The target was a PH domain-containing protein from Nocardiopsaceae: MTDPDLQLTPEEEDFYAKSSITVVFDIFADTATRIGGKYVHLADHAATEEERRHWKAKIYEVRDQRRAADPDDREALVAHIKRWQAEVARLKDR

The starting binder was a nanobody: QLQLQESGPGLVKPSETLSLTCTVSGGSILTSGYEWGWIRQPPGKGLEWIGDIRDDGTISYNPSLENRVTISVDTSKNQFSLKLSSVTAADTAVYYCARFRDYSFSYDDLDVRGQGTLVTVSS

The predicted pose of the binder on its target:
Amino acid sequence: MTDPDLQLTPEEEDFYAKSSITVVFDIFADTATRIGGKYVHLADHAATEEERRHWKAKIYEVRDQRRAADPDDREALVAHIKRWQAEVARLKDR
Amino acid sequence: QLQLQESGPGLVKPSETLSLTCTVSGGSILTSGYEWGWIRQPPGKGLEWIGDIRDDGTISYNPSLENRVTISVDTSKNQFSLKLSSVTAADTAVYYCARFRDYSFSYDDLDVRGQGTLVTVSS
């Protein structure tokens, strides 16, 4: 079963299909900053060294994905946006 | 005062290996909280991240280049290096070495950068 949090809704499909690539990239970069900032907060407040390493690995993963992204690859940018937004939502109360 | 200086040949033949060294002065590449790496800018294009040495000593590469790129460090000389194999005209660019903050998410957020060196790939 495909994770429904990683599927675009029809409204999201329409929005990303009609938005300029510049707008899509701006959302991508902003979303990376938001999830990255959440991971930094979690790493800074981790109770154990093992937990801190876990969140730090997540920081590096987002950073590398942001830095390596092709700014003209709409489909790839949107996939990252959806995945990161789902992760932000899962971490909202933390 | 921290300074980074690129050195290496400015002209490389197609199919050969581009090799550059970054010499760091006024600070140590072992300083905690920073990463050290390479970016490039092809003529008329934006910056492209090549790779870097993370604070924990591991090396991260842009996946588009990882098959051809090697970054290495010589702590005794306070230097780090770039090798890019099998070059083509598409690898012609200004190459910069740089220091990044540990939590930087973009190569435009680099902390300190060298002057850059043009490397031309030509027959």
């Amino acid at each position: 079963m495909t994770d429904p949090d990683l599927q675009l809704t029809p409204e999201e499909e329409d929005f990303y299909a009609k938005s300029s690539i510049t707008v899509v990239f701006d959302i991508f970069a902003d979303t990376a900053t938001r999830i990255g900032g959440k991971y930094v907060h979690l790493a800074d407040h981790a109770a154990t060294e093992e937990e801190r390493r876990h969140w730090k690995a997540k920081i590096y993963e987002v950073r590398d994905q942001r830095r390596a992204a092709d700014p003209d690859d709409r489909e790839a940018l949107v996939a990252h946006i959806k995945r990161w937004q789902a992760e932000v939502a899962r971490l909202k109360d933390r | 005062q921290l300074q980074l200086q690129e050195s290496g040949p400015g002209l490389v033949k197609p199919s050969e290996t581009l090799s550059l060294t970054c010499t760091v002065s006024g600070g140590s590449i072992l300083t905690s909280g920073y990463e050290w790496g390479w970016i490039r800018q092809p003529p008329g294009k934006g910056l492209e991240w090549i790779g870097d040495i993370r604070d924990d000593g591991t090396i991260s590469y842009n996946p588009s280049l990882e098959n051809r790129v090697t970054i290495s460090v010589d702590t005794s000389k306070n230097q780090f290096s770039l090798k890019l194999s099998s070059v083509t005209a598409a690898d012609t660019a200004v190459y910069y070495c740089a220091r990044f903050r540990d939590y930087s998410f973009s190569y435009d957020d680099l902390d300190v950068r060298g002057q850059g060196t043009l490397v031309t790939v030509s027959s």

The site was a helical surface where the target's basic K56, R63, R66 and R67 lay beside acidic D64 and a largely nonpolar patch of A32, G36, V40, I59, Y60 and V62. The binder met R63 and R67 with acids from CDR1 and CDR2, reached the patch with CDR3, and rested framework residues W49 and N62 against target A68.

Numbering is sequential along each chain and follows no antibody scheme. Every mutation was in the binder. All structures and binding effects described here, however plausible, were computed rather than measured. Each variant was built on and compared with the current lead, initially the starting nanobody.

The first variant combined E35->Y, R54->H, S104->T and L110->A. E35 had formed salt bridges with target R63 and R67, and R54 had paired with target D64 while leaning on Y60. S104 had a backbone hydrogen bond with target R67, and L110 had no stable partner. Predicted binding was diminished. The complex could not be modelled reliably, but removing charge pairs was a plausible cause.

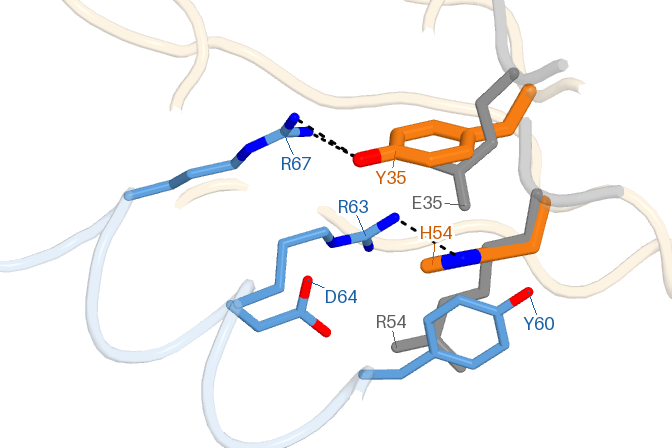
E35->Y and R54->H are shown near target Y60, R63, D64 and R67, with old side chains gray, new ones orange and target residues blue. Each close-up shows one of several predicted models, with close polar atoms joined by dashes; the text follows the consensus of the predictions, so the two can differ.

The next mutations were R54->G, F100->S, Y103->V and S106->V. On the target, R54 had met Y60 and D64, F100 had lain against R67, Y103 had covered V40, K56 and I59, and S106 had hydrogen-bonded to R66. Compared with the current lead, the variant was predicted to have far lower affinity. Its placement was uncertain, though shrinking three large side chains probably sacrificed buried surface.

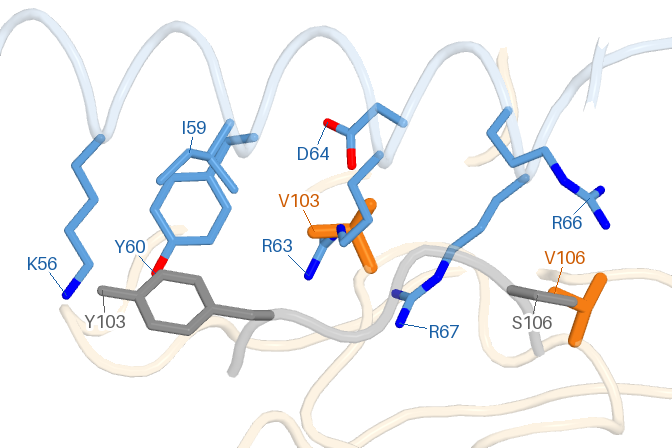
Y103->V and S106->V are overlaid on the earlier pose near target K56, I59 and R66.

S60->P, D102->V and S104->W replaced three polar residues. S60 had hydrogen-bonded to target D64, D102 had engaged target K56 and Y60, and S104 had its backbone bond with target R67. Binding was expected to fall sharply. No dependable structure emerged, but neither proline nor valine could have supplied the original side-chain hydrogen bonds.

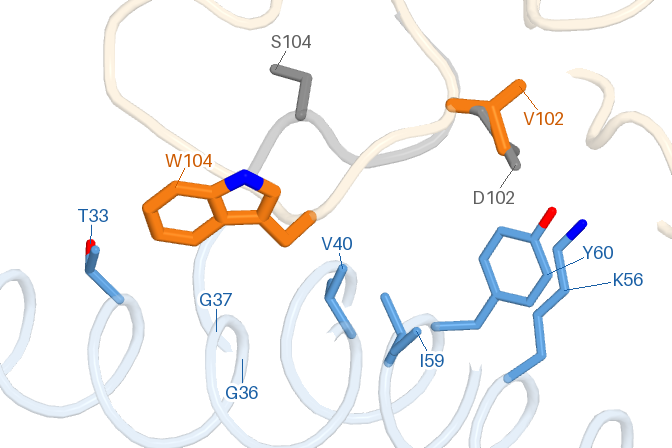
S104->W and D102->V are overlaid on the earlier pose near target V40, K56 and Y60.

F100->K, S104->N, F105->W and S106->E all fell within CDR3. F100 and S104 had contacted target R67, S106 had bonded to target R66, and F105 had nestled among target G36, I59, V62 and R63. This variant was predicted to bind less readily. Its contacts remained unresolved, although lysine at 100 may have brought an unfavorable positive charge close to R67.

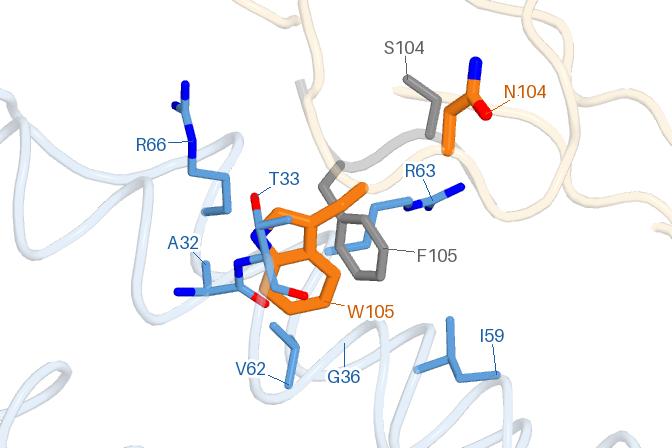
F105->W and S104->N are overlaid on the earlier pose near target G36, V62 and R63.

Another variant carried E35->D, G57->E and F105->M. E35 had paired with target R63 and R67, G57 had no regular partner, and F105 had occupied the nonpolar patch. The set was classed as roughly neutral for predicted affinity, and the starting design remained the lead. The shorter D35 kept the R63 bridge, lost R67 and hydrogen-bonded to target Y60. M105 touched target G36, V62 and R63 but not I59, while binder Y103 lost target V40. Preserving an acid at 35 and a hydrophobic group at 105 may have made these shifts tolerable.

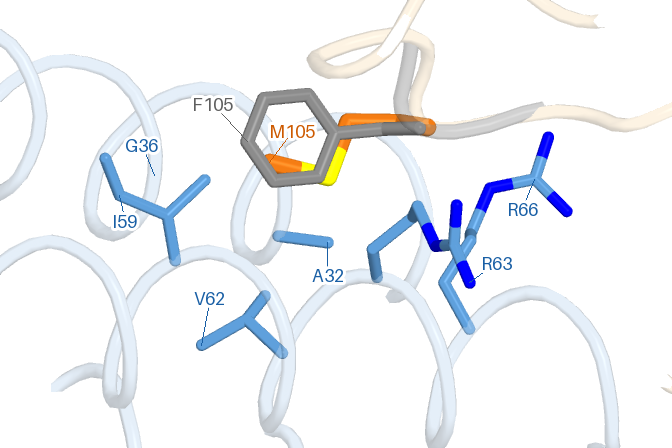
F105->M is shown among target G36, I59, V62 and R63.

T58->I, F105->Y and Y107->L were examined next. T58 had made no lasting contact, F105 had sat against target G36, I59, V62 and R63, and Y107 had only grazed target R67. Predicted binding was enhanced, and all three mutations passed into a new lead. Y105 lay against target V62, R63 and R66, and L107 settled onto R67. Arginine has a hydrocarbon stem beneath its charged tip, and covering those stems may have outweighed two losses: binder R54's salt bridge to D64 and binder D102's hydrogen bond to Y60.

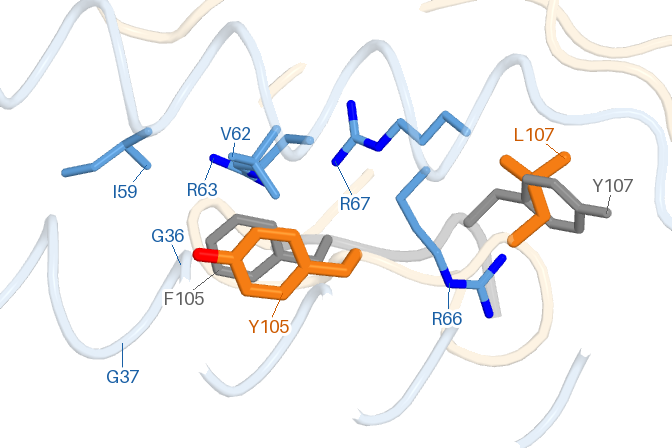
F105->Y and Y107->L are shown beside target V62, R63, R66 and R67.

This lead then received F100->L, Y105->R and S106->K. F100 had rested on target R67, Y105 had covered target V62, R63 and R66, and S106 had only brushed R66. The combination was predicted to reduce affinity greatly. No trustworthy arrangement was found, but added positive charges facing an arginine-rich surface suggested repulsion.

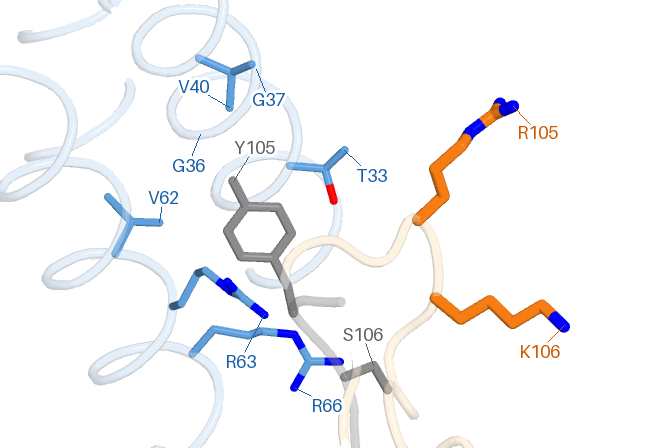
Y105->R and S106->K are overlaid on the earlier pose near target V62, R63 and R66.

S32->K, E35->D, Y105->M and L110->A came next. Neither S32 nor L110 had a consistent partner, whereas E35 had bridged target R63 and R67 and Y105 had met target V62, R63 and R66. Binding was expected to rise sharply, and this variant became the current lead with all four mutations.

D35 held both salt bridges, and M105 kept the tyrosine's partners while also reaching target A32. Binder D102 regained its hydrogen bond to target Y60, against which binder Y103 now also lay. Flexible, unbranched methionine may have let the loop seat more closely. Yet D35 and M105 had appeared together earlier without a gain, so the surrounding sequence probably mattered, and no single mutation could be credited.

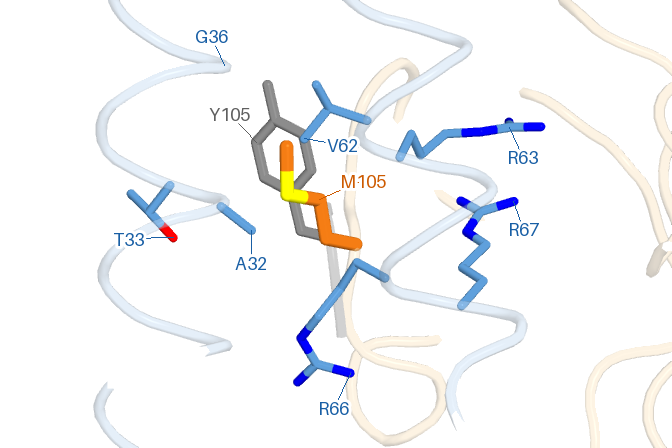
Y105->M is shown among target A32, V62, R63 and R66.

The following variant introduced D56->L, F100->H, Y103->W and M105->W. On the target, D56 had skimmed Y60, F100 had met R67, Y103 had covered V40, I59 and Y60, and M105 had touched A32, V62, R63 and R66. The binder was now predicted to bind far less readily. Its geometry was uncertain, but two bulky tryptophans may have crowded CDR3 against the helices.

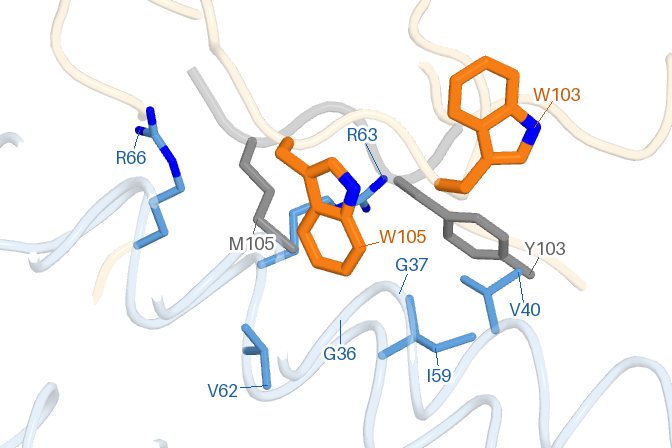
M105->W and Y103->W are shown near target V40, I59, V62 and R63.

D52->V, R54->H and Y103->D redistributed charge. D52 had formed salt bridges with target R63 and R67, R54 had leaned on target Y60, and Y103 had covered target V40, I59 and Y60. The prediction classed the set as strongly affinity-reducing. Without a reliable structure, the likely explanation was that an acid had been removed from beside the arginines and another placed against nonpolar surface, where shedding water is costly.

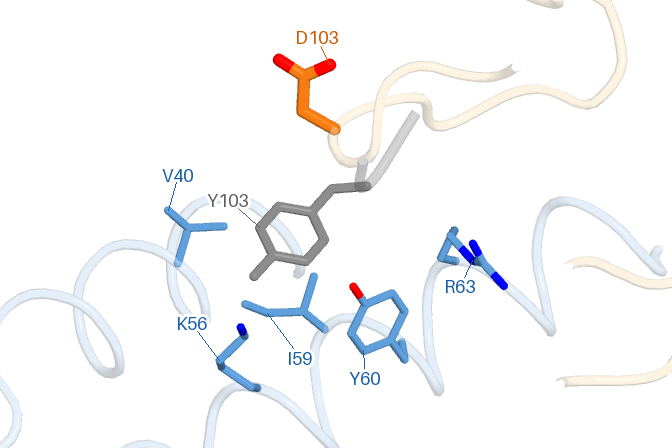
Y103->D is overlaid on the earlier pose near target V40, I59 and Y60.

R54->V, R101->W, M105->I and S106->W were examined together. R54 had touched target Y60, and M105 had lain among target A32, V62, R63 and R66. R101 and S106 had made glancing contact with target R67 and R66, respectively. Predicted binding was greatly diminished. New contacts could not be assigned, though branched isoleucine and two large rings may have disturbed the loop's fit.

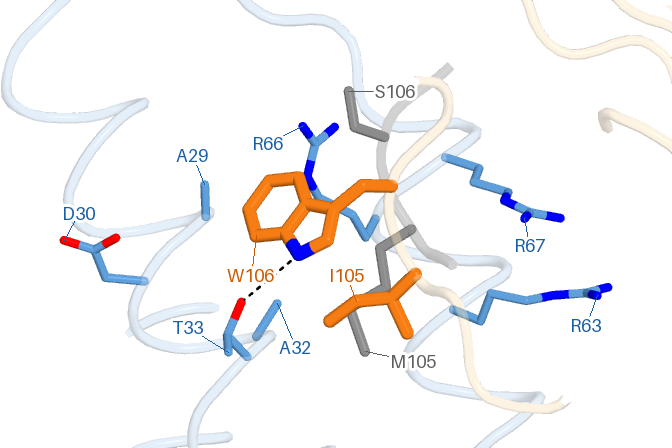
M105->I and S106->W are shown near target A32, T33, R63 and R66.

In the variant with R54->G, D102->F, S104->K and L107->I, the first two original residues had contacted target Y60 and the other two target R67. Compared with the current lead, affinity was predicted to be far lower. F102 lay against target K56, I59 and Y60, and K104 and I107 preserved the R67 contacts, but G54 scarcely reached Y60. Binder D35 gained Y60 at the expense of its R67 salt bridge, and binder Y103 lost I59 and Y60. The new ring may have displaced interactions worth more than its own.

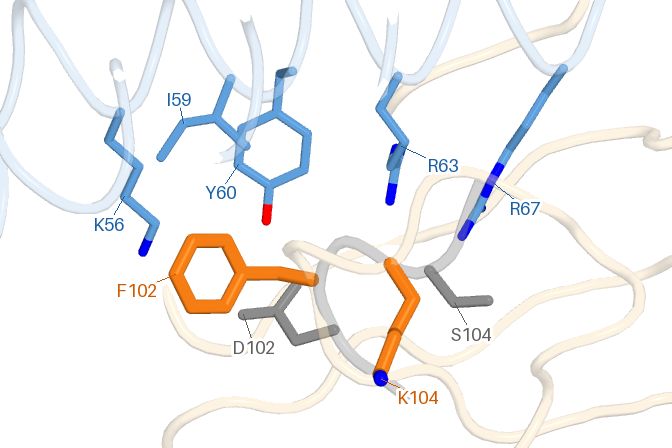
D102->F and S104->K are shown near target K56, I59, Y60 and R67.

F100->L, Y103->W and M105->L kept the hydrophobic character of CDR3. On the target, F100 had met R67, Y103 had spanned V40, I59 and Y60, and M105 had touched A32, V62, R63 and R66. Binding was expected to fall steeply. L100 retained R67, but W103 kept only I59, and L105 exchanged V62 for target T33. Binder D102 lost its bond to Y60, although binder R101 gained a backbone bond with R67. Shape apparently mattered as well as hydrophobicity.

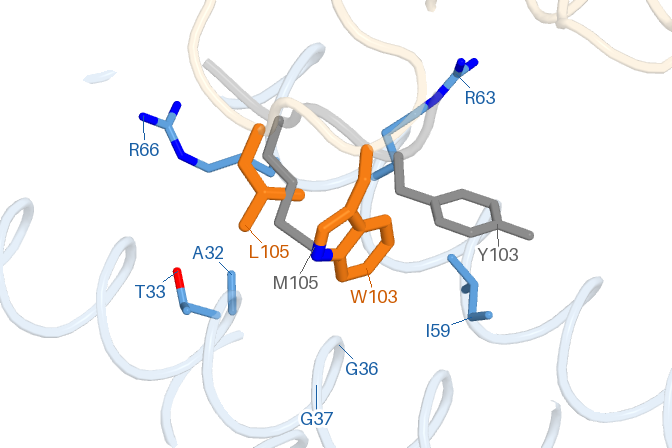
M105->L and Y103->W are shown near target A32, T33, I59 and R63.

Next came R54->Y, D56->F, S60->R and M105->Q. R54 and, marginally, D56 had touched target Y60, S60 had hydrogen-bonded to target D64, and M105 had filled the space beside target V62. The variant was predicted to bind much less readily. Y54 met target Y60 and R63, F56 found no stable partner, and R60 formed a salt bridge with D64. Q105 hydrogen-bonded to target R66 and the A32 backbone but left V62. Meanwhile, binder D35 lost its bridge to target R67, and binder D52 approached the like-charged D64. These costs probably exceeded the value of the new polar bonds.

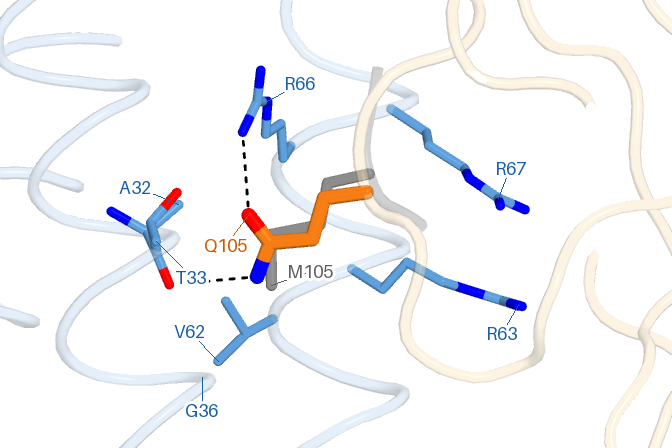
M105->Q is shown among target A32, V62, R63 and R66.

K32->E and D35->S were combined with two reversions, M105->F and L107->Y. K32 had no steady partner, D35 had bridged target R63 and R67, M105 had touched target A32, V62, R63 and R66, and L107 had rested on R67. The computed classification was strongly affinity-reducing. S35 offered only a hydrogen bond to R63. F105 recovered its starting contacts and added a backbone bond with R66, Y107 lay against R67, and binder Y103 lost target Y60. Removing the acid at 35 was a likely contributor, though it was not tested alone.

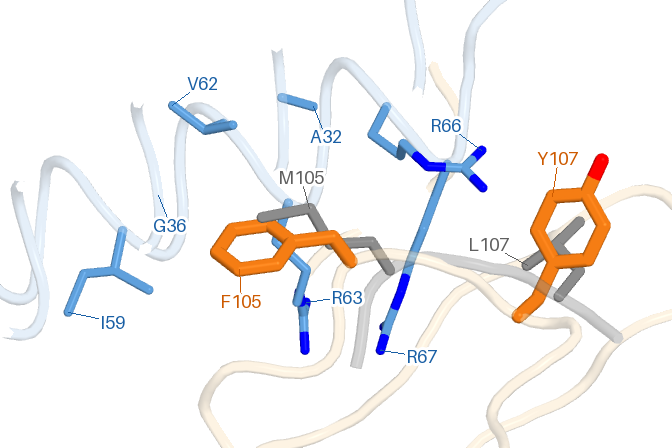
M105->F and L107->Y are shown near target I59, V62, R63, R66 and R67.

A further variant carried D35->E, D102->K, Y103->I and S104->G. On the target, D35 had paired with R63 and R67, D102 had bonded to Y60, Y103 had covered V40, I59 and Y60, and S104 had bonded to R67. Predicted binding was greatly diminished. E35 kept both bridges and added a hydrogen bond to Y60, but K102 had no stable contact, I103 traded V40 for R63, and G104 merely grazed V40. The damage therefore seemed to lie in CDR3, which glycine may also have loosened.

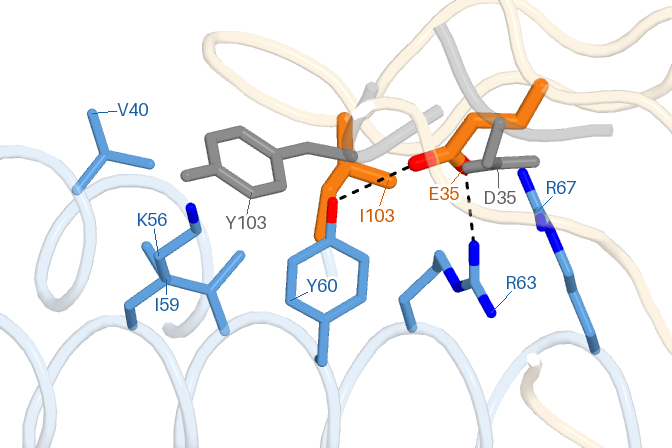
Y103->I and D35->E are shown near target V40, I59, Y60, R63 and R67.

The best design overall carried S32->K, E35->D, T58->I, F105->M, Y107->L and L110->A. Its interface was modelled with confidence, and it was predicted to bind far better than the starting nanobody.

Its sequence was: QLQLQESGPGLVKPSETLSLTCTVSGGSILTKGYDWGWIRQPPGKGLEWIGDIRDDGIISYNPSLENRVTISVDTSKNQFSLKLSSVTAADTAVYYCARFRDYSMSLDDADVRGQGTLVTVSS

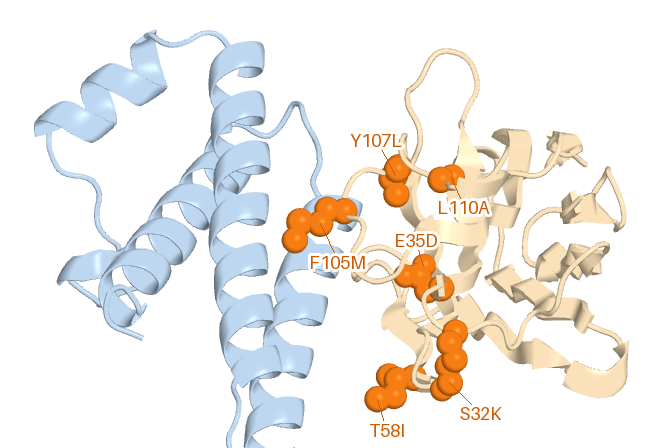
The final complex is shown with the target pale blue, the binder pale orange and the side chains that differ from the start as orange spheres.

The predictions favored a binder that surrounded target R63 and R67 with both opposite charge and nonpolar surface. Acids at binder positions 35 and 52 supplied the salt bridges, while W49, F100 and L107 lay against R67 and S104 made a backbone bond with it. On the neighboring patch, the preferred arrangement placed tyrosine at 103 over target V40, I59 and Y60, and flexible methionine at 105 among target A32, V62, R63 and R66. Short polar side chains at binder 60 and 102 bonded to target D64 and Y60, respectively, with binder R54 also covering Y60.

Because mutations always came in groups, these preferences remained inferences. Within that limit, the predictions argued against removing either acid at 35 or 52, adding positive charge to the contact face of CDR3, introducing tryptophans into that loop, or replacing Y103. They also favored keeping the salt bridges and the fit of CDR3 intact over gaining new contacts at their expense.